The target is a T9SS type A sorting domain-containing protein from Zobellia galactanivorans.

Target sequence: MEAHPILGRDIYPNPVLDGILYLEGIDADTKNISIYSMMGYRVKSWVPDTSTKTPSIDLGQLDTGTYIMVIESNKRKIIKMIYKV

Starting nanobody, numbered sequentially along the chain: QVQLVESGGGSVQAGGSLRLSCAASGYISSNIIFGWFRQAPGKEREGVAALFARGGATYYADSVKGRFTVSLDNAKNTVYLQMNSLKPEDTALYYCAAVQVDTETDSPPFLYDYWGQGTQVTVSA

The two are predicted to dock like this:
């Protein structure tokens, strides 16, 4: 299977400055969102509230660093790099 | 469709050095993260080092910082893991892995999508 670039989906702020990340434009059928460390450990996982236009997540407990966010819907996953300050 | 082939494993005495190579082929964008993982017998697989191809940022497990260096040769699409000051506890099967970021796919939900077959590193006392 081939990966396709994604444009126009907004996850902000990136870098995450105050621990809160906003998820604009995620699909209504999103089943799960996970945050992984660069070493492959899943450090957070949740089901977003897709009834709002811009759900948010508190990443205040994560150490400063680079992480990978995986957003999963039916047959698709979206993979985004995030930086938490 | 990324294929990864590791090489460079072998046996070395403690204090020695080895360099692992991971040749990557297929469709490769600059938005790719390469990771090195290892698994010792009876232990869970653990992350060792990672490199984001765009910009060259590198990341290391605490247990290998200062001893291991990950790098990328863009012309050859080959990722290296230089391992210095090796210890017996570094003995493991080492895997190269990759994931493309800022993408969408229909693959299973595991983070790193592409994996090599592994190369053995054995460090004797």
């Amino acid at each position: 299977m081939e990966a396709h670039p994604i444009l126009g989906r907004d996850i902000y702020p990136n870098p995450v400055l105050d621990g809160i990340l906003y998820l604009e434009g995620i699909d209504a059928d999103t089943k799960n969102i996970s945050i992984y460390s660069m070493m492959g450990y899943r450090v957070k996982s949740w089901v977003p509230d897709t009834s709002t236009k811009t759900p948010s997540i508190d990443l205040g407990q994560l150490d400063t660093g680079t992480y990978i966010m995986v957003i999963e819907s039916n047959k698709r996953k979206i993979i985004k790099m995030i930086y938490k300050v | 469709q990324v294929q990864l082939v590791e090489s460079g494993g072998g046996s070395v005495q403690a204090g020695g050095s080895l360099r692992l190579s991971c040749a990557a082929s297929g469709y490769i964008s600059s938005n790719i993260i390469f990771g090195w993982f290892r698994q010792a017998p009876g232990k869970e697989r653990e992350g060792v080092a990672a490199l984001f191809a765009r910009g060259g940022a590198t990341y290391y497990a605490d247990s290998v910082k200062g001893r291991f260096t990950v790098s990328l040769d863009n012309a050859k699409n080959t990722v290296y893991l230089q391992m210095n000051s090796l210890k017996p506890e570094d003995t493991a099967l080492y895997y190269c892995a990759a994931v493309q970021v800022d993408t969408e796919t229909d693959s299973p939900p595991f983070l790193y999508d592409y994996w090599g077959q592994g190369t053995q590193v054995t460090v004797s006392a």

All structures and binding changes here are computed predictions, not lab measurements.

## Mutant 1

The starting nanobody, our first reference, receives F52→T, V101→F and P109→M. Its F52 rests on target M81, V101 covers target I79 and M81, and P109 grazes target Y36, E72 and K77.

The set appears inconsequential for predicted binding and is not kept. F101 also reaches target K80, and the M109 backbone hydrogen-bonds to target K77, but T52 only skims the surface. Gains and losses may cancel.

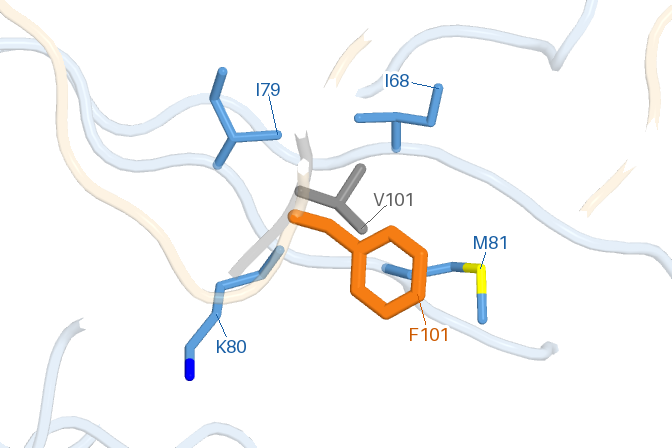
V101→F beside target I79, K80 and M81, with the old side chain gray, the new one orange and target residues blue. Here and below, any dashes link polar atoms that lie close in one sampled model; a bond that most other predictions lack is treated as absent in the text.

## Mutant 2

D102→N and T103→S alter CDR3 residues that pair backbone to backbone with target I79. D102 also pairs with target I6 and forms a salt bridge with target K80, while T103 touches target A3 and H4.

The binder is predicted to match the reference in affinity, so the reference stays. Only the I79 pairing survives at these positions, suggesting that main-chain bonds matter more here than the salt bridge.

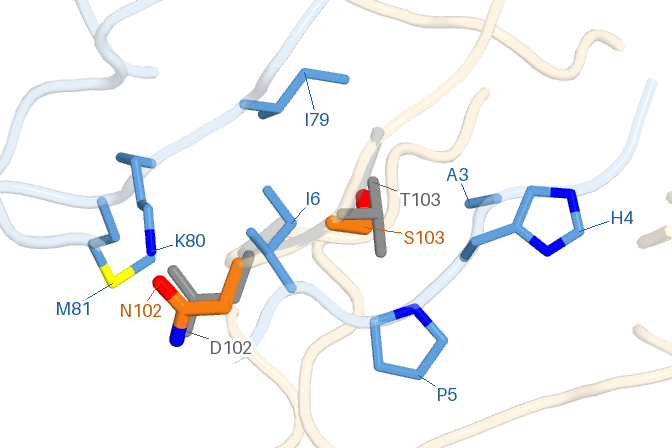
D102→N and T103→S near target H4, I79 and K80.

## Mutant 3

Q100→Y replaces a residue that brushes target I79, and D113→E changes the salt-bridge partner of target K77.

For predicted binding, the pair is beneficial and becomes the reference. Y100 still only brushes I79, and E113 gives up the bridge. Elsewhere, binder D102 gains a hydrogen bond to the target M81 backbone, and binder F110 trades its K77 bond for contact with target G40. The benefit may be indirect, through loop shape.

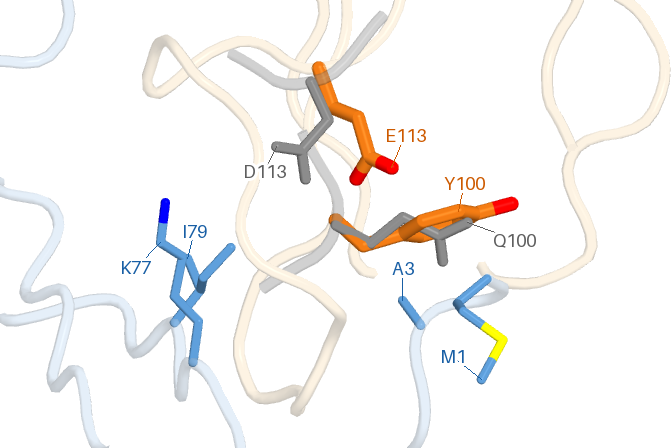
Q100→Y and D113→E with target M1, K77 and I79.

## Mutant 4

The mutations are Y100→I, D102→G and Y112→R. Y100 skims target I79, D102 bonds to target I79, K80 and M81, and Y112 hydrogen-bonds to the target M38 backbone.

The set appears severely detrimental to predicted binding and is dropped. No reliable complex emerges, so the cause is uncertain. Glycine may loosen the paired strand, or arginine may suit the greasy surroundings of M38 poorly.

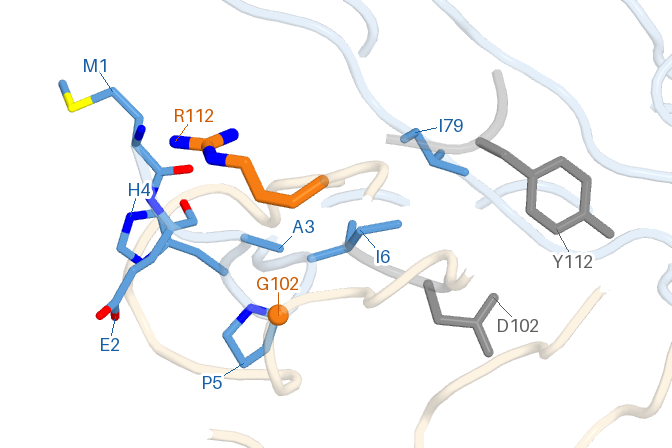
D102→G and Y112→R laid onto the reference pose, with target M1 to I6 and I79.

## Mutant 5

D102→Y and T103→S revisit the residues paired with target I79. D102 also bonds to target K80 and M81, and T103 to the target H4 backbone.

Predicted affinity is level with the reference, which stays. Y102 lies against K80 and M81 and keeps the M81 hydrogen bond, S103 loses H4, and both still pair with I79. Again, backbone pairing seems to count for more than charge.

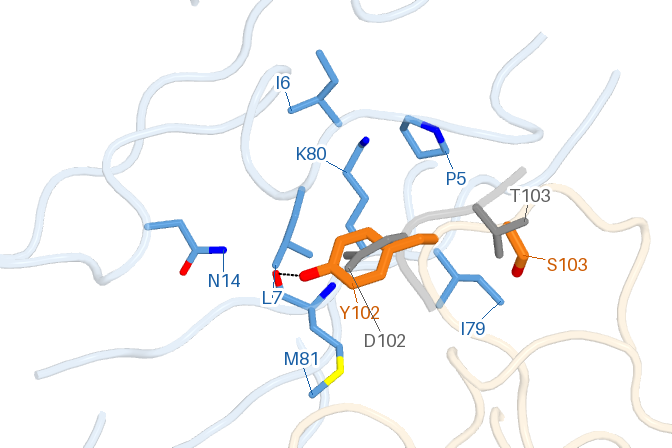
D102→Y and T103→S near target I79, K80 and M81.

## Mutant 6

I33→V shortens a CDR1 side chain nestled among target M38, I68 and M81. S107→Y enlarges one that grazes target K77.

For modelled binding, the pair is harmful and is discarded. V33 retains only M38, while Y107 leans on K77. Either thinner hydrophobic contact or the bulky ring could be responsible.

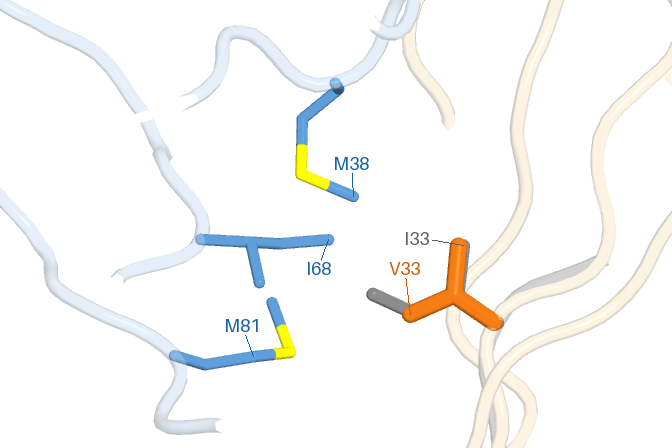
I33→V beside target M38, I68 and M81.

## Mutant 7

This mutant carries V101→Y, P108→R and L111→V. V101 contacts target I68, I79 and M81, the P108 backbone bonds to target K77, and L111 sits against target Y36 and I68.

The combination appears detrimental to predicted binding and is dropped. R108 keeps the backbone bond, but Y101 holds only M81, and V111 falls out of contact. Poorer coverage of the target's hydrophobic strands is a likely cause.

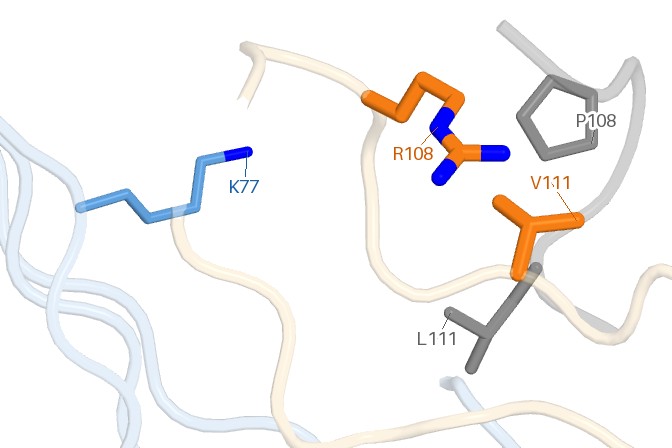
P108→R and L111→V with target K77, the old binder laid onto the new pose.

## Mutant 8

A57→S, V99→I and D102→N come together. A57 has no lasting contact, V99 grazes target I79, and D102 bonds to target I79, K80 and M81.

The binder is predicted to gain affinity and becomes the reference. The larger I99 settles against I79, S57 remains free, and N102 keeps the hydrogen bonds without the K80 salt bridge. Added hydrophobic contact may explain the gain, though no mutation is isolated.

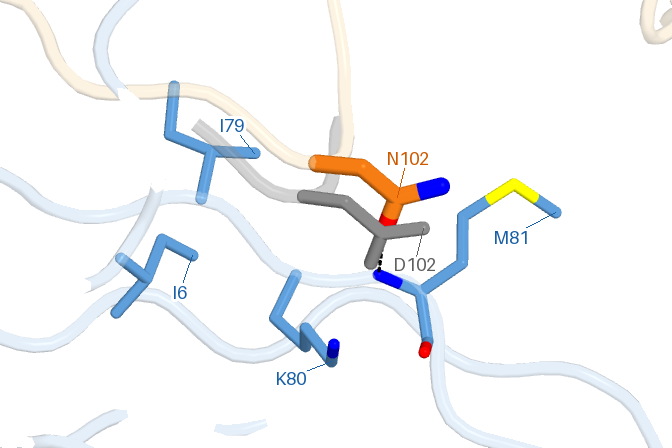
D102→N near target I79, K80 and M81.

## Mutant 9

The mutations are F52→I, P108→S and P109→R. F52 rests on target M81, the P108 backbone bonds to target K77, and P109 skims target Y36 and K77.

For predicted binding, the set is harmful and is not kept. I52 touches target M38 and M81, S108 keeps its bond, R109 makes no lasting contact, and binder I33 loses M81. Removing both prolines may slacken CDR3.

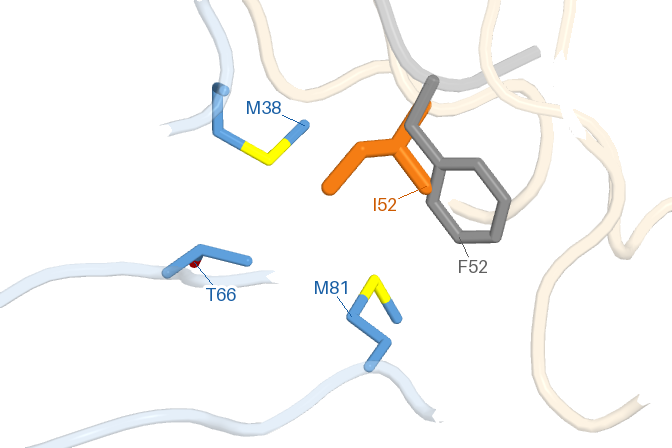
F52→I beside target M38, T66 and M81.

## Mutant 10

N31→D changes a residue without steady target contact, and S107→P one whose backbone bonds to target K77.

The pair appears inconsequential for predicted binding, so the reference stays. D31 remains free, and P107 rests against K77 instead. Binder G47 and A50 gain contacts on the target's M38–Y41 loop, perhaps offsetting losses at target H4, T66 and K77.

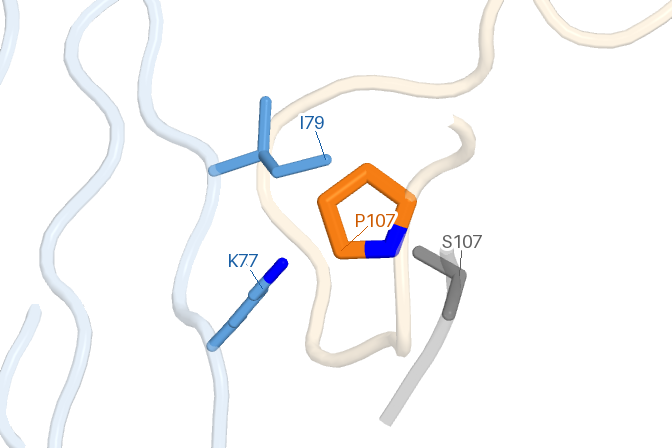
S107→P beside target K77 and I79.

## Mutant 11

Here we have Y59→D, T103→S and D106→L. Y59 lies on target M38 and T66, T103 pairs with target I79, and D106 brushes target M1.

Expected affinity is on par with the reference, which stays. D59 touches target M38 and M39, L106 meets target M1 and R76, and S103 preserves the pairing. These positions seem fairly tolerant of such swaps.

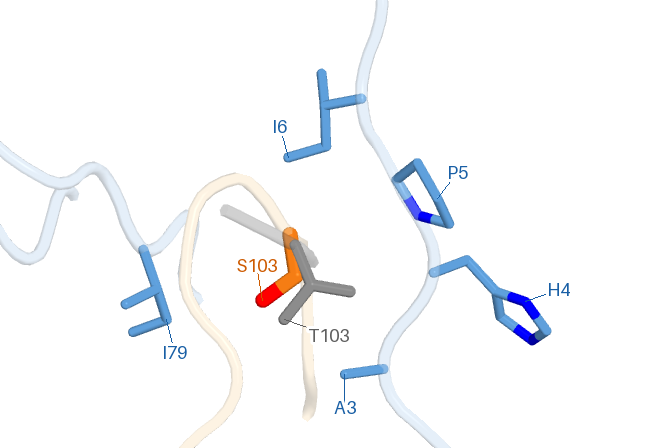
T103→S near target H4 and I79.

## Mutant 12

This mutant combines A50→V, L111→Q and Y112→K. A50 grazes target M38 and M39, L111 contacts target Y36 and I68, and Y112 bonds to the M38 backbone.

For predicted binding, the set is very harmful and is discarded. There is no trustworthy pose to inspect. Polar and charged groups plausibly suit this hydrophobic patch badly, consistent with mutant 4, though V50 could also crowd it.

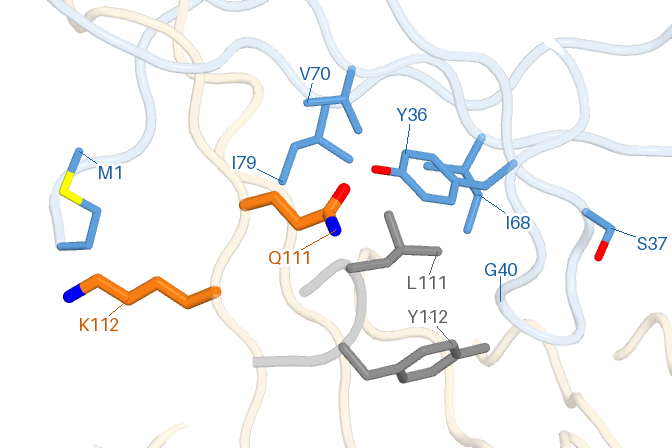
L111→Q and Y112→K laid onto the reference pose, near target Y36, I68 and V70.

## Mutant 13

The mutations are F52→Y, G55→N and S107→P. F52 rests on target M81, G55 has no lasting contact, and the S107 backbone bonds to target K77.

The set appears beneficial to predicted binding and becomes the reference. Y52 keeps M81, N55 stays free, and P107 lies against target K77 and I79, while binder I99 loses I79. Binder G47 and A50 engage the target's M38–Y41 loop. Mutant 10 shared the proline and these loop contacts without improving, so the CDR2 mutations may contribute.

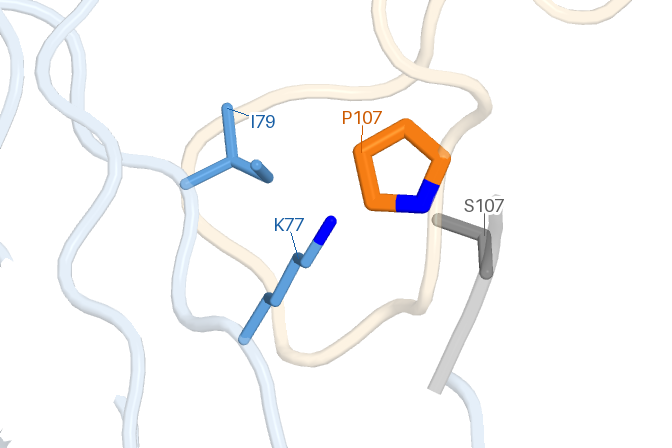
S107→P with target K77 and I79.

## Mutant 14

This mutant carries I33→V, P108→G and F110→D. I33 contacts target I68 and M81, P108 has no steady partner, and F110 lies on target G40 and Y41.

The binder is predicted to equal the reference in affinity and is not kept. V33 touches target M38 instead. The G108 backbone bonds to target E72 and K77, and that of D110 to K77, perhaps compensating for the lost ring.

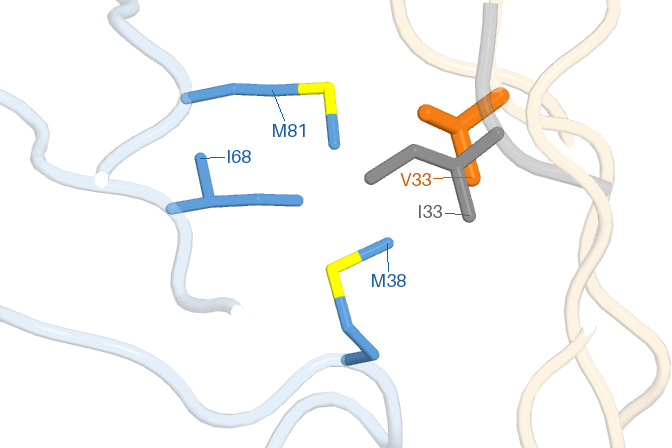
I33→V near target M38, I68 and M81.

## Mutant 15

T103→Y enlarges a residue paired with target I79, and E104→L removes the salt-bridge partner of target R76.

For predicted binding, the pair is severely harmful and is dropped. Y103 only grazes I79, L104 loses R76, and the salt bridge from binder D106 to target K77 disappears. Bulk at 103 may disrupt strand pairing, but the lost charge could matter as much.

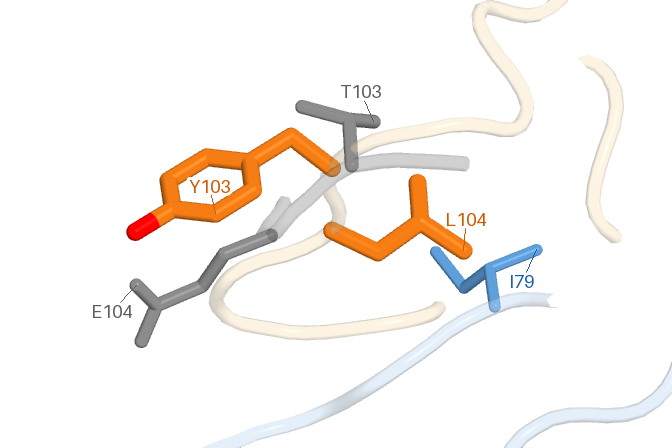
T103→Y and E104→L with target I79, the old binder laid onto the new pose.

## Mutant 16

P108→G and F110→D return without I33→V. P108 lacks steady contact, and F110 covers target G40 and Y41.

The pair appears inconsequential for predicted binding, so the reference stays. The backbone bonds to target E72 and K77 recur. The match with mutant 14 suggests I33→V costs little here, which makes S107→Y the likelier problem in mutant 6.

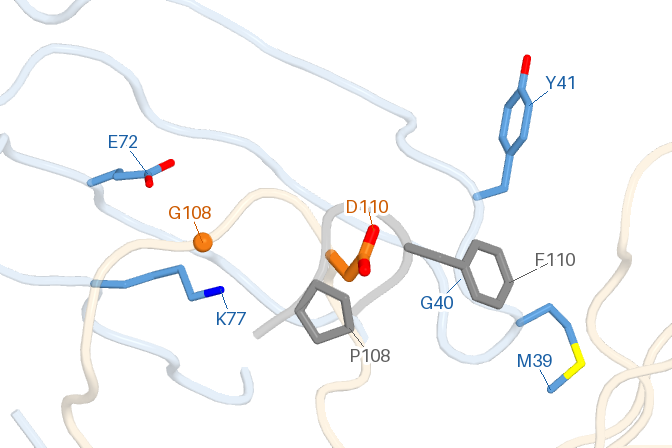
P108→G and F110→D near target G40, Y41, E72 and K77.

## Mutant 17

The mutations are Y52→D, T103→A and F110→D. Y52 rests on target M81, T103 pairs with target I79, and F110 covers target G40 and Y41.

The binder is predicted to lose affinity and is discarded. The pose shifts and D52 only skims M81, although A103 keeps its pairing and the D110 backbone bonds to target K77. Since D110 was tolerated alongside G108, a charge beside hydrophobic M81 is a plausible cause, but A103 is not cleared.

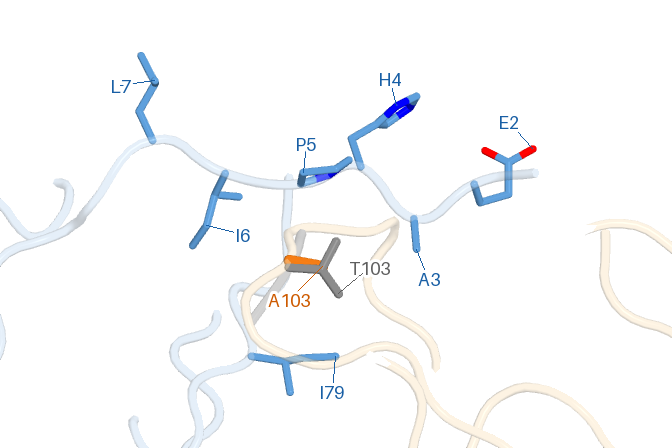
T103→A near target H4, I6 and I79.

## What this target wants

The best design is mutant 13, predicted to bind far better than the start. It carries F52→Y, G55→N, A57→S, V99→I, Q100→Y, D102→N, S107→P and D113→E.

Final sequence: QVQLVESGGGSVQAGGSLRLSCAASGYISSNIIFGWFRQAPGKEREGVAALYARNGSTYYADSVKGRFTVSLDNAKNTVYLQMNSLKPEDTALYYCAAIYVNTETDPPPFLYEYWGQGTQVTVSA

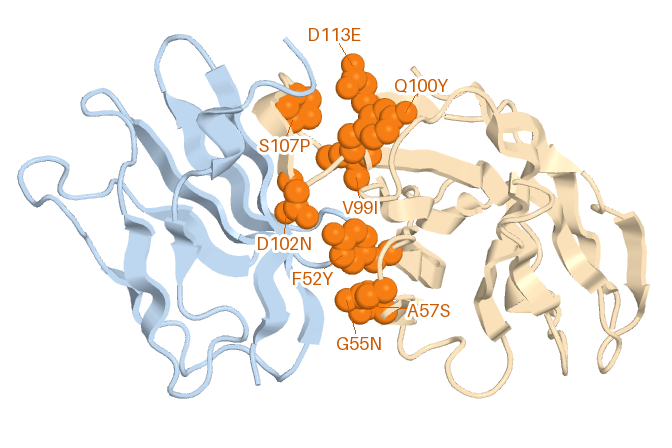
The final complex, with the target pale blue, the binder pale orange and mutated side chains as orange spheres.

The predictions favor a CDR3 whose residues 102, 103 and 105 pair backbone to backbone with the target's K77–I79 strand. Binder position 102 accepts aspartate, asparagine or tyrosine, 103 suits threonine or serine, and E104 supplies an acid for target R76.

They also favor hydrophobic cover for target Y36, M38, M39, I68, I79 and M81. In the binder, that means isoleucine or valine at 33, V101, L111 and Y112, preferably with an aromatic ring at 52. Positions 59, 108 and 110 are more forgiving.

Binder changes to avoid, though each was seen only in combination, are smaller or polar residues at 111, basic ones at 112, aspartate at 52, glycine at 102, tyrosine at 103 or 107, and loss of the acid at 104.